# Substitutions in a nanobody directed at a clostridial cupin domain

The target was a cupin type-2 domain-containing protein from Clostridia, and the sequence used may represent one domain of it. The site consisted mostly of loops, together with a short helical stretch near the C-terminus.

Target sequence: MGIKILHVDRDYVRIPLVPGGDARAVVWPGMGGKNASLHYVVMKPGQENVPHVHKMSEDIIYVIQGQGVAVDLDQGTEHPFTKGSVIYVPPGIQHTVKATGTEDYIVVGTLAPADTEMYLKAGIKW

The binder was a 114-residue nanobody (VHH), numbered sequentially along its chain rather than by an antibody scheme.

Starting sequence: QVQLQESGGGLVQAGGSLRLSCAASGSISSFNYVGWYRQAPGKQREFVAISWSDTLVYAGSVKGRFTISRDNAKNTVYLQMNSLEPEDTAVYYCNVLNTEGEYWGQGTQVTVSA

Computed backbone of the complex, before any changes:
């Protein structure tokens, strides 16, 4: 497999992780991404993703636009973020993200390694 | 499309219990994510309990008091709510997700009086 140029609006599978929002897997096992995945996520103000956990993967999220809070559901703590923030979630932490403010929340997130079970549990086959 | 109908809400005294039901018009085994959310007046909708495959996640405010479950044979999702507090007063919504779509019920009112 050589160099691939992908686009978030063209080359993705949708993952049902954001009620009312949009989560797109762009680099993921189905296209050959093994050691990491990359997701493009849009949430409107007031939206929250499905609370979840990645047992074996670090979750690294760069905030392109918007603001909100990352919620550590194990400790019961809230961690605010804004444009330019990087949210780091260690493996095994149950968490959610809430979009706040008035702008759409737009991020690029990566899981290292790719969380293959997430796609299988979502009913995605490849 | 799949339709979801919640039931079991009502008025209950603090410390009481309620069991919410969410009946689906189709098979819930096709949904990888099932859950309960709630919205109190003037607040944003918040998650209560999520069943994601073999993983259960609860909001901290309800952990130990609420239990999500499902009965695939009856195409029904449940929320058992024990030790209810006035702060649990809200409209409770059933939510299911799969790769084809996102489905919400109409909601059921739960009111907990002191």
């Amino acid at each position: 497999m050589g160099i691939k140029i992908l686009h978030v609006d063209r080359d993705y599978v949708r993952i049902p992780l954001v009620p009312g929002g949009d989560a797109r897997a762009v680099v993921w096992p189905g296209m050959g991404g093994k050691n990491a995945s990359l997701h493009y996520v849009v949430m409107k103000p007031g939206q929250e993703n499905v609370p979840h956990v990645h047992k074996m993967s670090e979750d690294i999220i760069y905030v392109i636009q918007g603001q909100g809070v990352a919620v550590d559901l194990d400790q019961g703590t809230e961690h605010p973020f804004t444009k330019g923030s990087v949210i780091y979630v260690p493996p095994g932490i149950q968490h959610t993200v809430k979009a706040t403010g008035t702008e759409d929340y737009i991020v690029v997130g990566t899981l290292a390694p790719a969380d293959t079970e997430m796609y299988l549990k979502a009913g995605i086959k490849w | 499309q799949v339709q979801l109908q919640e039931s079991g809400g009502g008025l209950v005294q603090a410390g009481g219990s309620l069991r919410l039901s969410c009946a689906a018009s189709g098979s819930i085994s096709s949904f990888n994510y099932v859950g309960w959310y709630r919205q109190a007046p003037g607040k944003q909708r918040e998650f209560v309990a999520i069943s994601w495959s073999d993983t259960l996640v609860y909001a901290g405010s309800v952990k130990g008091r609420f239990t999500i479950s499902r009965d695939n044979a009856k195409n029904t999702v449940y929320l058992q709510m024990n030790s209810l507090e006035p702060e649990d007063t809200a409209v409770y919504y059933c939510n299911v997700l799969n790769t084809e779509g996102e489905y919400w019920g109409q909601g059921t009112q739960v009111t907990v009086s002191a």

All structures and outcomes were computed, and none was measured in a laboratory. Each variant was made from, and compared with, the best design up to that point, called the parent sequence. Substitutions always refer to the binder, and target residues are identified as such.

## S53T and N98H

S53 in CDR2 rested against target K121, while N98 in CDR3 only grazed target P16. With both replaced, computed binding went down, and the parent sequence was retained. The variant could not be placed on the target reliably, so neither substitution could be singled out as the cause.

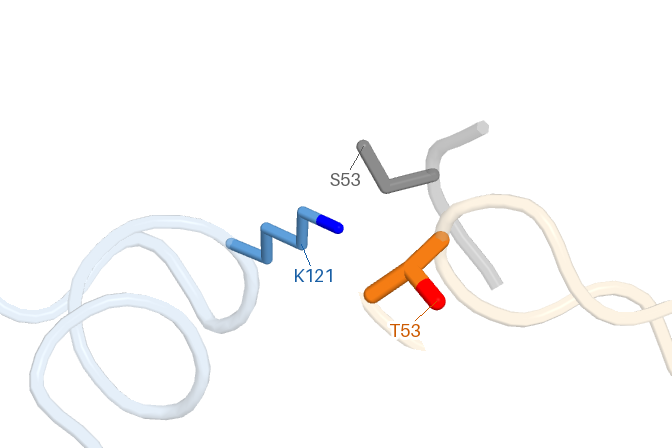
The S53T site is shown with target K121; in close-ups, the old side chain is gray, the new one orange and target residues blue. Only one of the repeated predictions is pictured each time, with dashes for its possible hydrogen bonds; the discussion ignores those that don't recur across predictions.

## L97M and E102S

In CDR3, L97 lay against target P16 and P19, and E102 touched target P19 and hydrogen-bonded to the backbone of target G20. Computed binding went up, making this variant the parent sequence.

M97 contacted the whole target stretch of P16, L17, V18 and P19, and S102 kept both of the glutamate's interactions. Elsewhere, the backbone of framework F47 gained a hydrogen bond to target E48, while binder W52 lost contact with target M118. Flexible, unbranched methionine may have followed the loop more closely than leucine, although its contribution was not separated from that of serine.

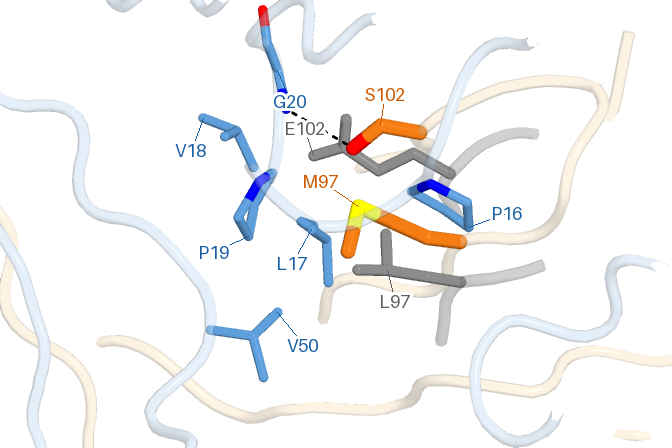
L97M and E102S are shown with target P16, L17, V18, P19, G20 and V50.

## V57K and T99V

V57 in CDR2 contacted target P51 and Q94, and T99 in CDR3 contacted target I124. This pair sent computed binding sharply down and was discarded. No dependable binding geometry emerged. A charged lysine may have been ill suited to the proline contact, or the threonine hydroxyl may have been needed, but both explanations remained speculative.

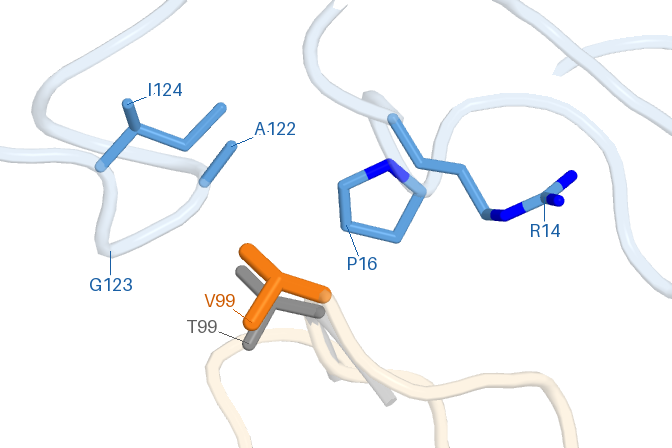
T99V is shown with target R14, P16, A122, G123 and I124.

## T55D

T55 in CDR2 formed a hydrogen bond with target K121. On its replacement by aspartate, computed binding went up, and D55 entered the parent sequence. The hydrogen bond had become a salt bridge. Because this was the only substitution, the gain could be assigned to it, and it probably arose from pairing a negative carboxylate with the positive lysine.

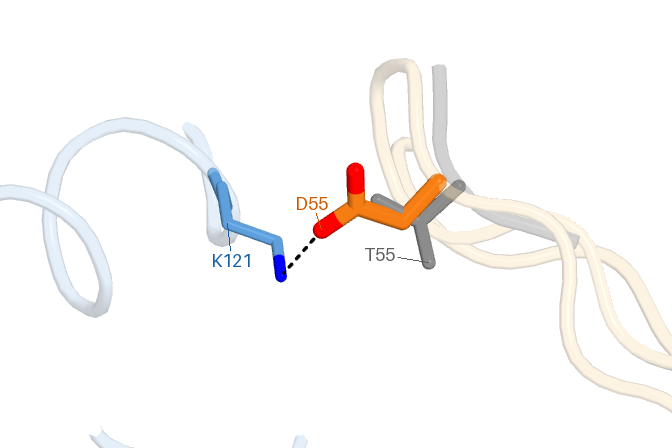
T55D is shown with target K121.

## N95W and T99Q

Both positions lay in CDR3, where N95 touched target P19 and T99 touched target P16 and I124. Computed binding went down, so neither substitution was kept.

W95 reached target V50 as well as P19, while Q99 traded the threonine's packing for a hydrogen bond to the backbone of target R14. Neighboring contacts also rearranged: binder Y33, for example, left target P19 for P16 and A122. The bulky indole may have crowded the interface, or the lost packing at position 99 may have outweighed the new bond.

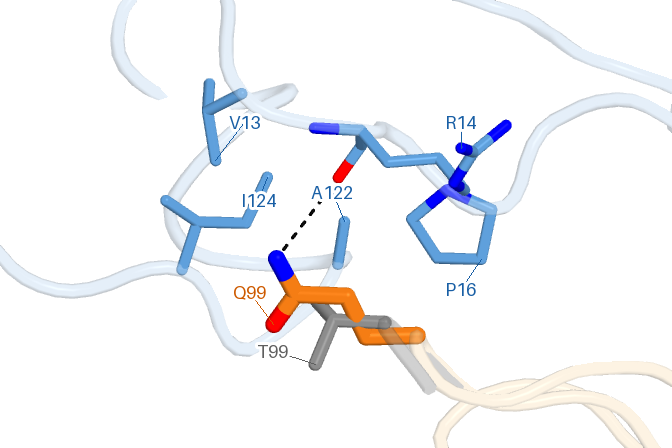
T99Q is shown with target V13, R14, P16, A122 and I124.

## Y33V and S53A

Y33 in CDR1 lay against target P19 and V50, and S53 in CDR2 against target K121. Computed binding went up by a large margin, and both substitutions were carried forward.

V33 contacted target P16 instead, and A53 stayed against target K121. Binder W52 regained target M118 and formed a hydrogen bond to the backbone of target K121, although a few contacts were lost elsewhere. Removing the tyrosine ring plausibly let W52 settle against the helix. Alanine may also have contributed, since the two changes were made together.

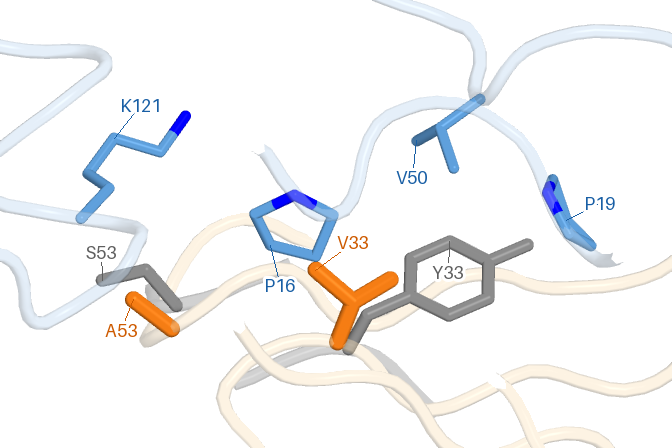
Y33V and S53A are shown with target P16, P19, V50 and K121.

## M97W and G101D

M97 contacted target P16, V18 and P19, whereas G101, also in CDR3, had no persistent partner. The result was a steep drop in computed binding, and the parent sequence stood.

W97 hydrogen-bonded to the backbone of target P16 and lay against target P16, P19 and V50, while D101 remained without a stable contact. However, binder W52 lost its bond to target K121, framework Y37 left target P19, and binder T99 left target I124. The rigid indole may have displaced these neighbors, although replacing glycine could also have strained CDR3.

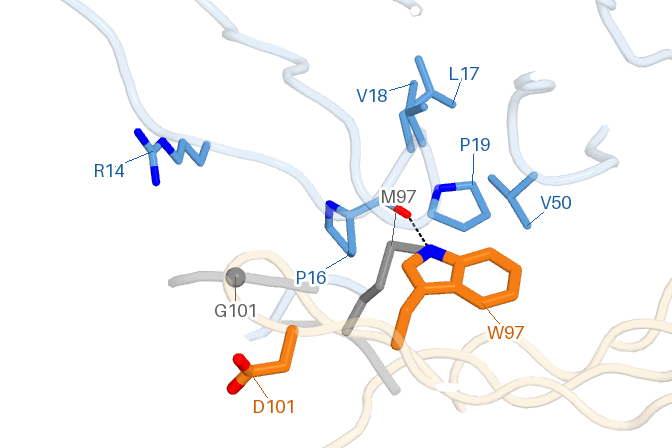
M97W and G101D are shown with target R14, P16, L17, V18, P19 and V50.

## V33I and T99F

V33 touched target P16, and T99 touched target R14 and I124. Enlarging both brought computed binding down, and the variant was set aside.

I33 added a contact with target V50, but F99 only skimmed target R14, P16, A122, G123 and I124. The aromatic ring apparently found no pocket to replace the threonine's closer fit. The separate effect of isoleucine was unknown.

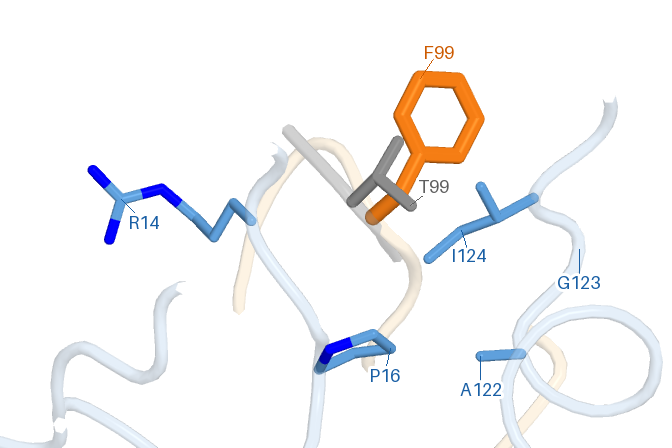
T99F is shown with target R14, P16, A122, G123 and I124.

## N32R and I50T

N32 in CDR1 hydrogen-bonded to the backbone of target K121 and touched target A122, while binder I50 in CDR2 contacted target P51. Here computed binding went up, and the pair joined the parent sequence.

R32 preserved the hydrogen bond and extended along target K121, A122 and G123. Binder T50 touched both target V50 and P51. Further contacts appeared between binder F47 and target E48, binder W52 and target I15, and binder M97 and target L17. The arginine's reach, the threonine's smaller size, or both may have allowed a closer fit.

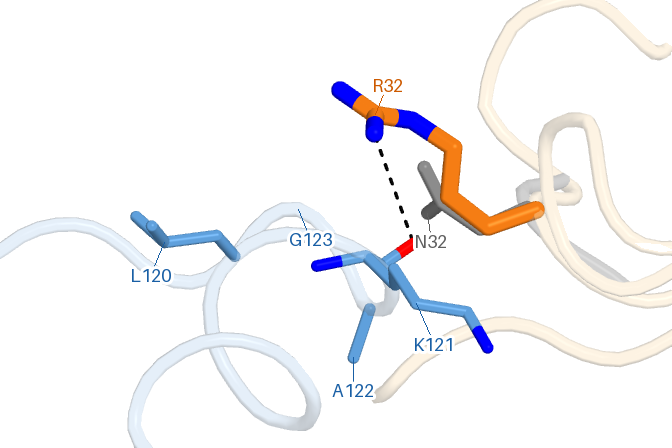
N32R is shown with target L120, K121, A122 and G123.

## D55E and M97W

D55 held the salt bridge to target K121, and M97 spanned target P16 through P19. Computed binding fell far below that of the parent sequence, which was retained.

E55 kept the salt bridge, touched target H52 and hydrogen-bonded to the backbone of target V53. W97 bonded to the backbone of target P16 and V18 and reached target V50, but no longer touched target L17. Meanwhile, binder R32 and F47 lost their hydrogen bonds, and Y37 again left target P19. Two large losses involving M97W suggested that tryptophan disrupted the surrounding interface, although it was never tested alone.

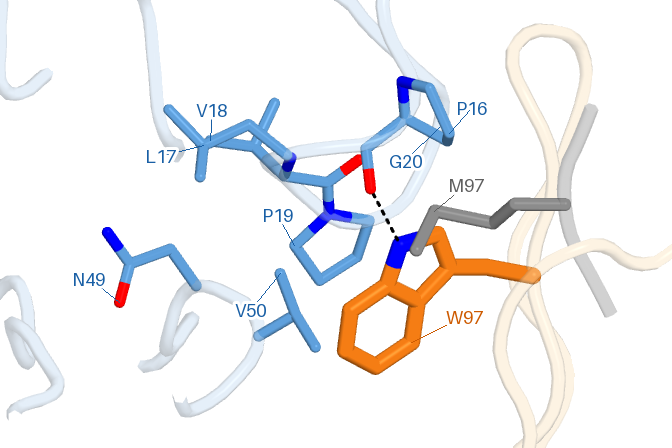
M97W is shown with target P16, L17, V18, P19, G20, N49 and V50.

## S102T

S102 touched target P19 and hydrogen-bonded to the backbone of target G20. Adding a methyl group took computed binding down, so serine was kept.

T102 lay against target P19 and G20 without forming the hydrogen bond, and binder M97 lost target L17. Branching probably prevented the hydroxyl from adopting a suitable orientation beside the loop.

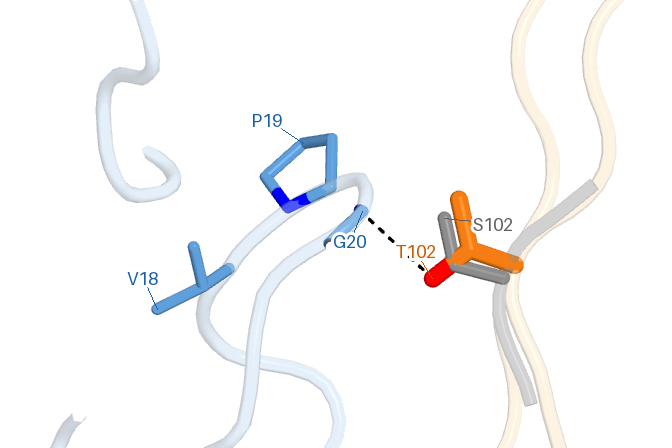
S102T is shown with target V18, P19 and G20.

## N95D and T99N

N95 rested on target P19, and T99 on target I124. Computed binding went down with this pair, which was not carried forward.

D95 still touched target P19, whereas N99 exchanged its packing for a hydrogen bond to the backbone of target A122. Binder R32 lost its packing against target K121 and G123, and Y37 lost target P19. Either the added charge or the rearrangement beside the helix could have been responsible.

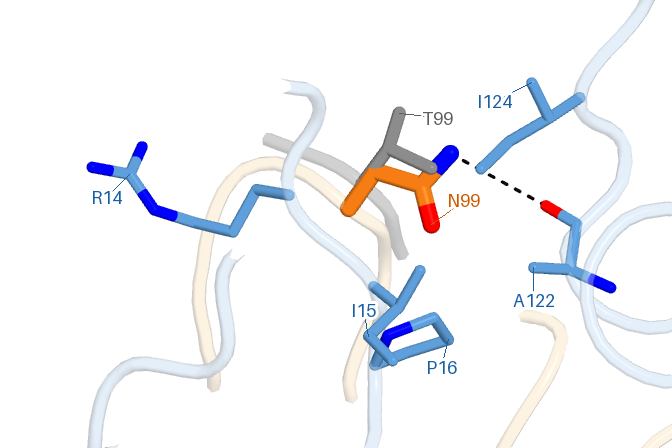
T99N is shown with target R14, I15, P16, A122 and I124.

## V33Y and S102D

V33 contacted target P16 and V50, and S102 engaged target P19 and the G20 backbone. Relative to the parent sequence, computed binding went down, and both substitutions were dropped.

Y33 returned to target P19 and V50, and D102 preserved the serine's interactions. Binder W52 gained target A122 but lost I15, while binder R32 and T50 lost packing against target K121 and V50, respectively. This was consistent with tyrosine crowding its neighbors, although a cost from the aspartate's charge could not be excluded.

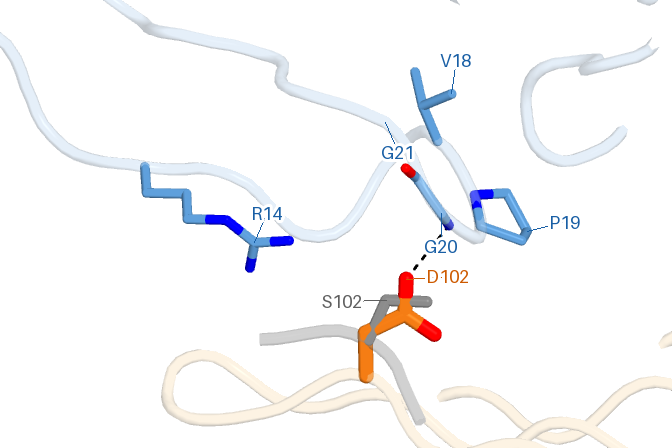
S102D is shown with target R14, V18, P19, G20 and G21.

## N95D

N95, which touched target P19, was now replaced on its own. Computed binding went down, and asparagine stayed in the parent sequence.

D95 made the same contact, so the contacts alone did not explain the loss. A likely cause was the cost of partly burying a charge beside proline, with no compensating partner. This substitution could therefore have accounted for the earlier loss with N95D and T99N.

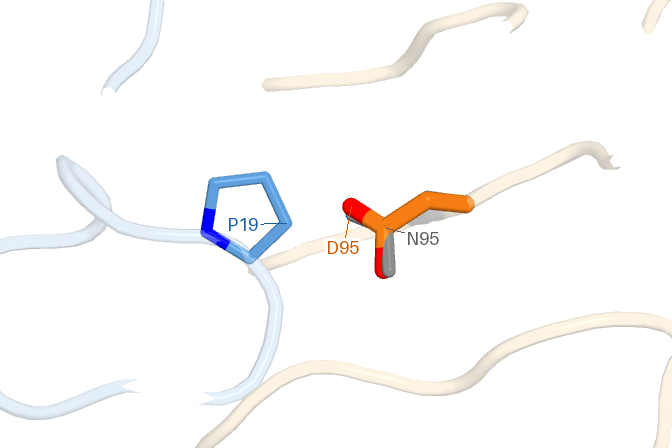
N95D is shown with target P19.

## D55N and T99S

D55 was paired with target K121, and T99 lay against target I124. Computed binding went down heavily, and the variant was rejected.

The nanobody shifted on the target. N55 touched target K121 and hydrogen-bonded to the backbone of target V53, but could not form a salt bridge. S99 left target I124 and made a backbone-to-backbone hydrogen bond with target G20. Other hydrogen bonds appeared, while binder R32 and V33 lost packing. Removing both the charge pair and the threonine methyl may have released the original arrangement.

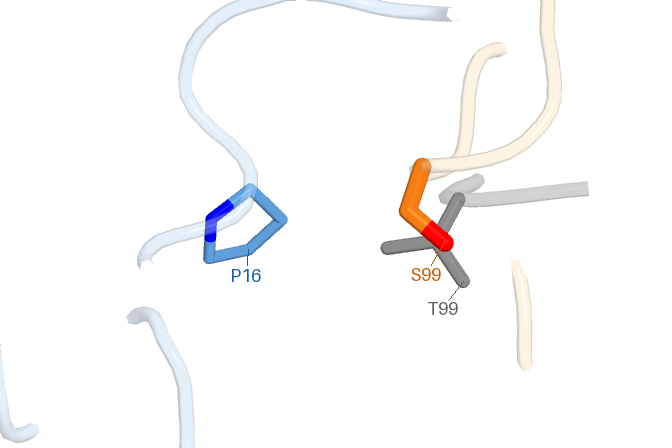
T99S is shown with target P16, with the old binder laid onto the new pose.

## R32S and A53E

R32 hydrogen-bonded to the backbone of target K121 and lay along target K121, A122 and G123, while A53 touched target K121. Computed binding was essentially unchanged, and the parent sequence was kept.

S32 touched only target A122, E53 rested against target K121 without a salt bridge, and binder M97 lost target L17. Either the arginine's contacts mattered little, or a glutamate near the lysine offset their loss.

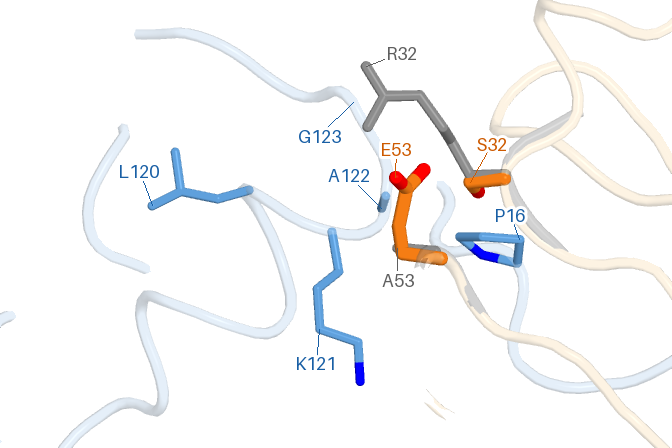
R32S and A53E are shown with target P16, L120, K121, A122 and G123.

## The resulting design

The best design overall carried N32R, Y33V, I50T, S53A, T55D, L97M and E102S. Its interface was predicted with confidence, and its computed binding was far above that of the starting sequence.

Final sequence: QVQLQESGGGLVQAGGSLRLSCAASGSISSFRVVGWYRQAPGKQREFVATSWADDLVYAGSVKGRFTISRDNAKNTVYLQMNSLEPEDTAVYYCNVMNTEGSYWGQGTQVTVSA

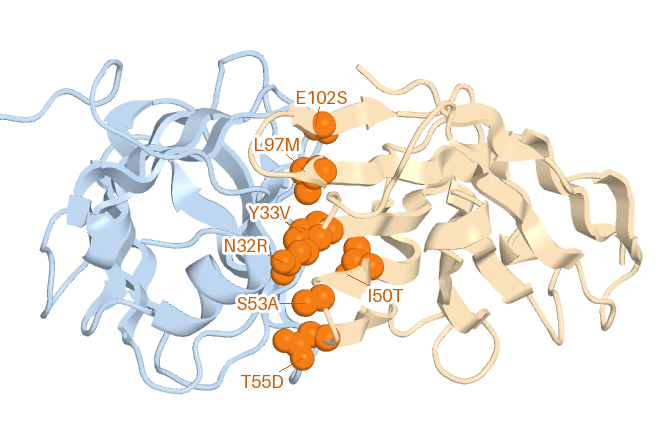
The whole final complex is shown with the target in pale blue, the binder in pale orange and the side chains that differ from the start as orange spheres.

## What the predictions favor at this site

At the target helix, the predictions favored a negative charge at binder position 55, with aspartate pairing with K121. Binder W52, which was never varied, contacted target I15, L17, V50, M118 and K121 and bonded to the K121 backbone. Binder R32 and A53 completed this patch, although serine and glutamate together served about equally well.

Along the target loop from P16 to G20, the predictions favored flexible methionine at binder position 97, neutral asparagine at 95 and serine at 102, bonded to the G20 backbone. Framework Y37 and W104 also packed against target P19. Compact side chains accompanied the gains at binder positions 33 and 50, where valine and threonine met target V50. Target P51 was covered by binder F47, T50 and V57. Threonine remained the choice at binder position 99, beside target I124: every variant replacing it had lower computed binding, though each carried a second substitution.

The clearest things to avoid were aspartate at binder position 95 and threonine at 102. Paired substitutions also argued against aromatic rings at 33, 95, 97 and 99, lysine at 57, and loss of the charge at 55. Overall, the predictions favored a close fit and a well-placed salt bridge over added bulk or new hydrogen bonds that displaced existing contacts.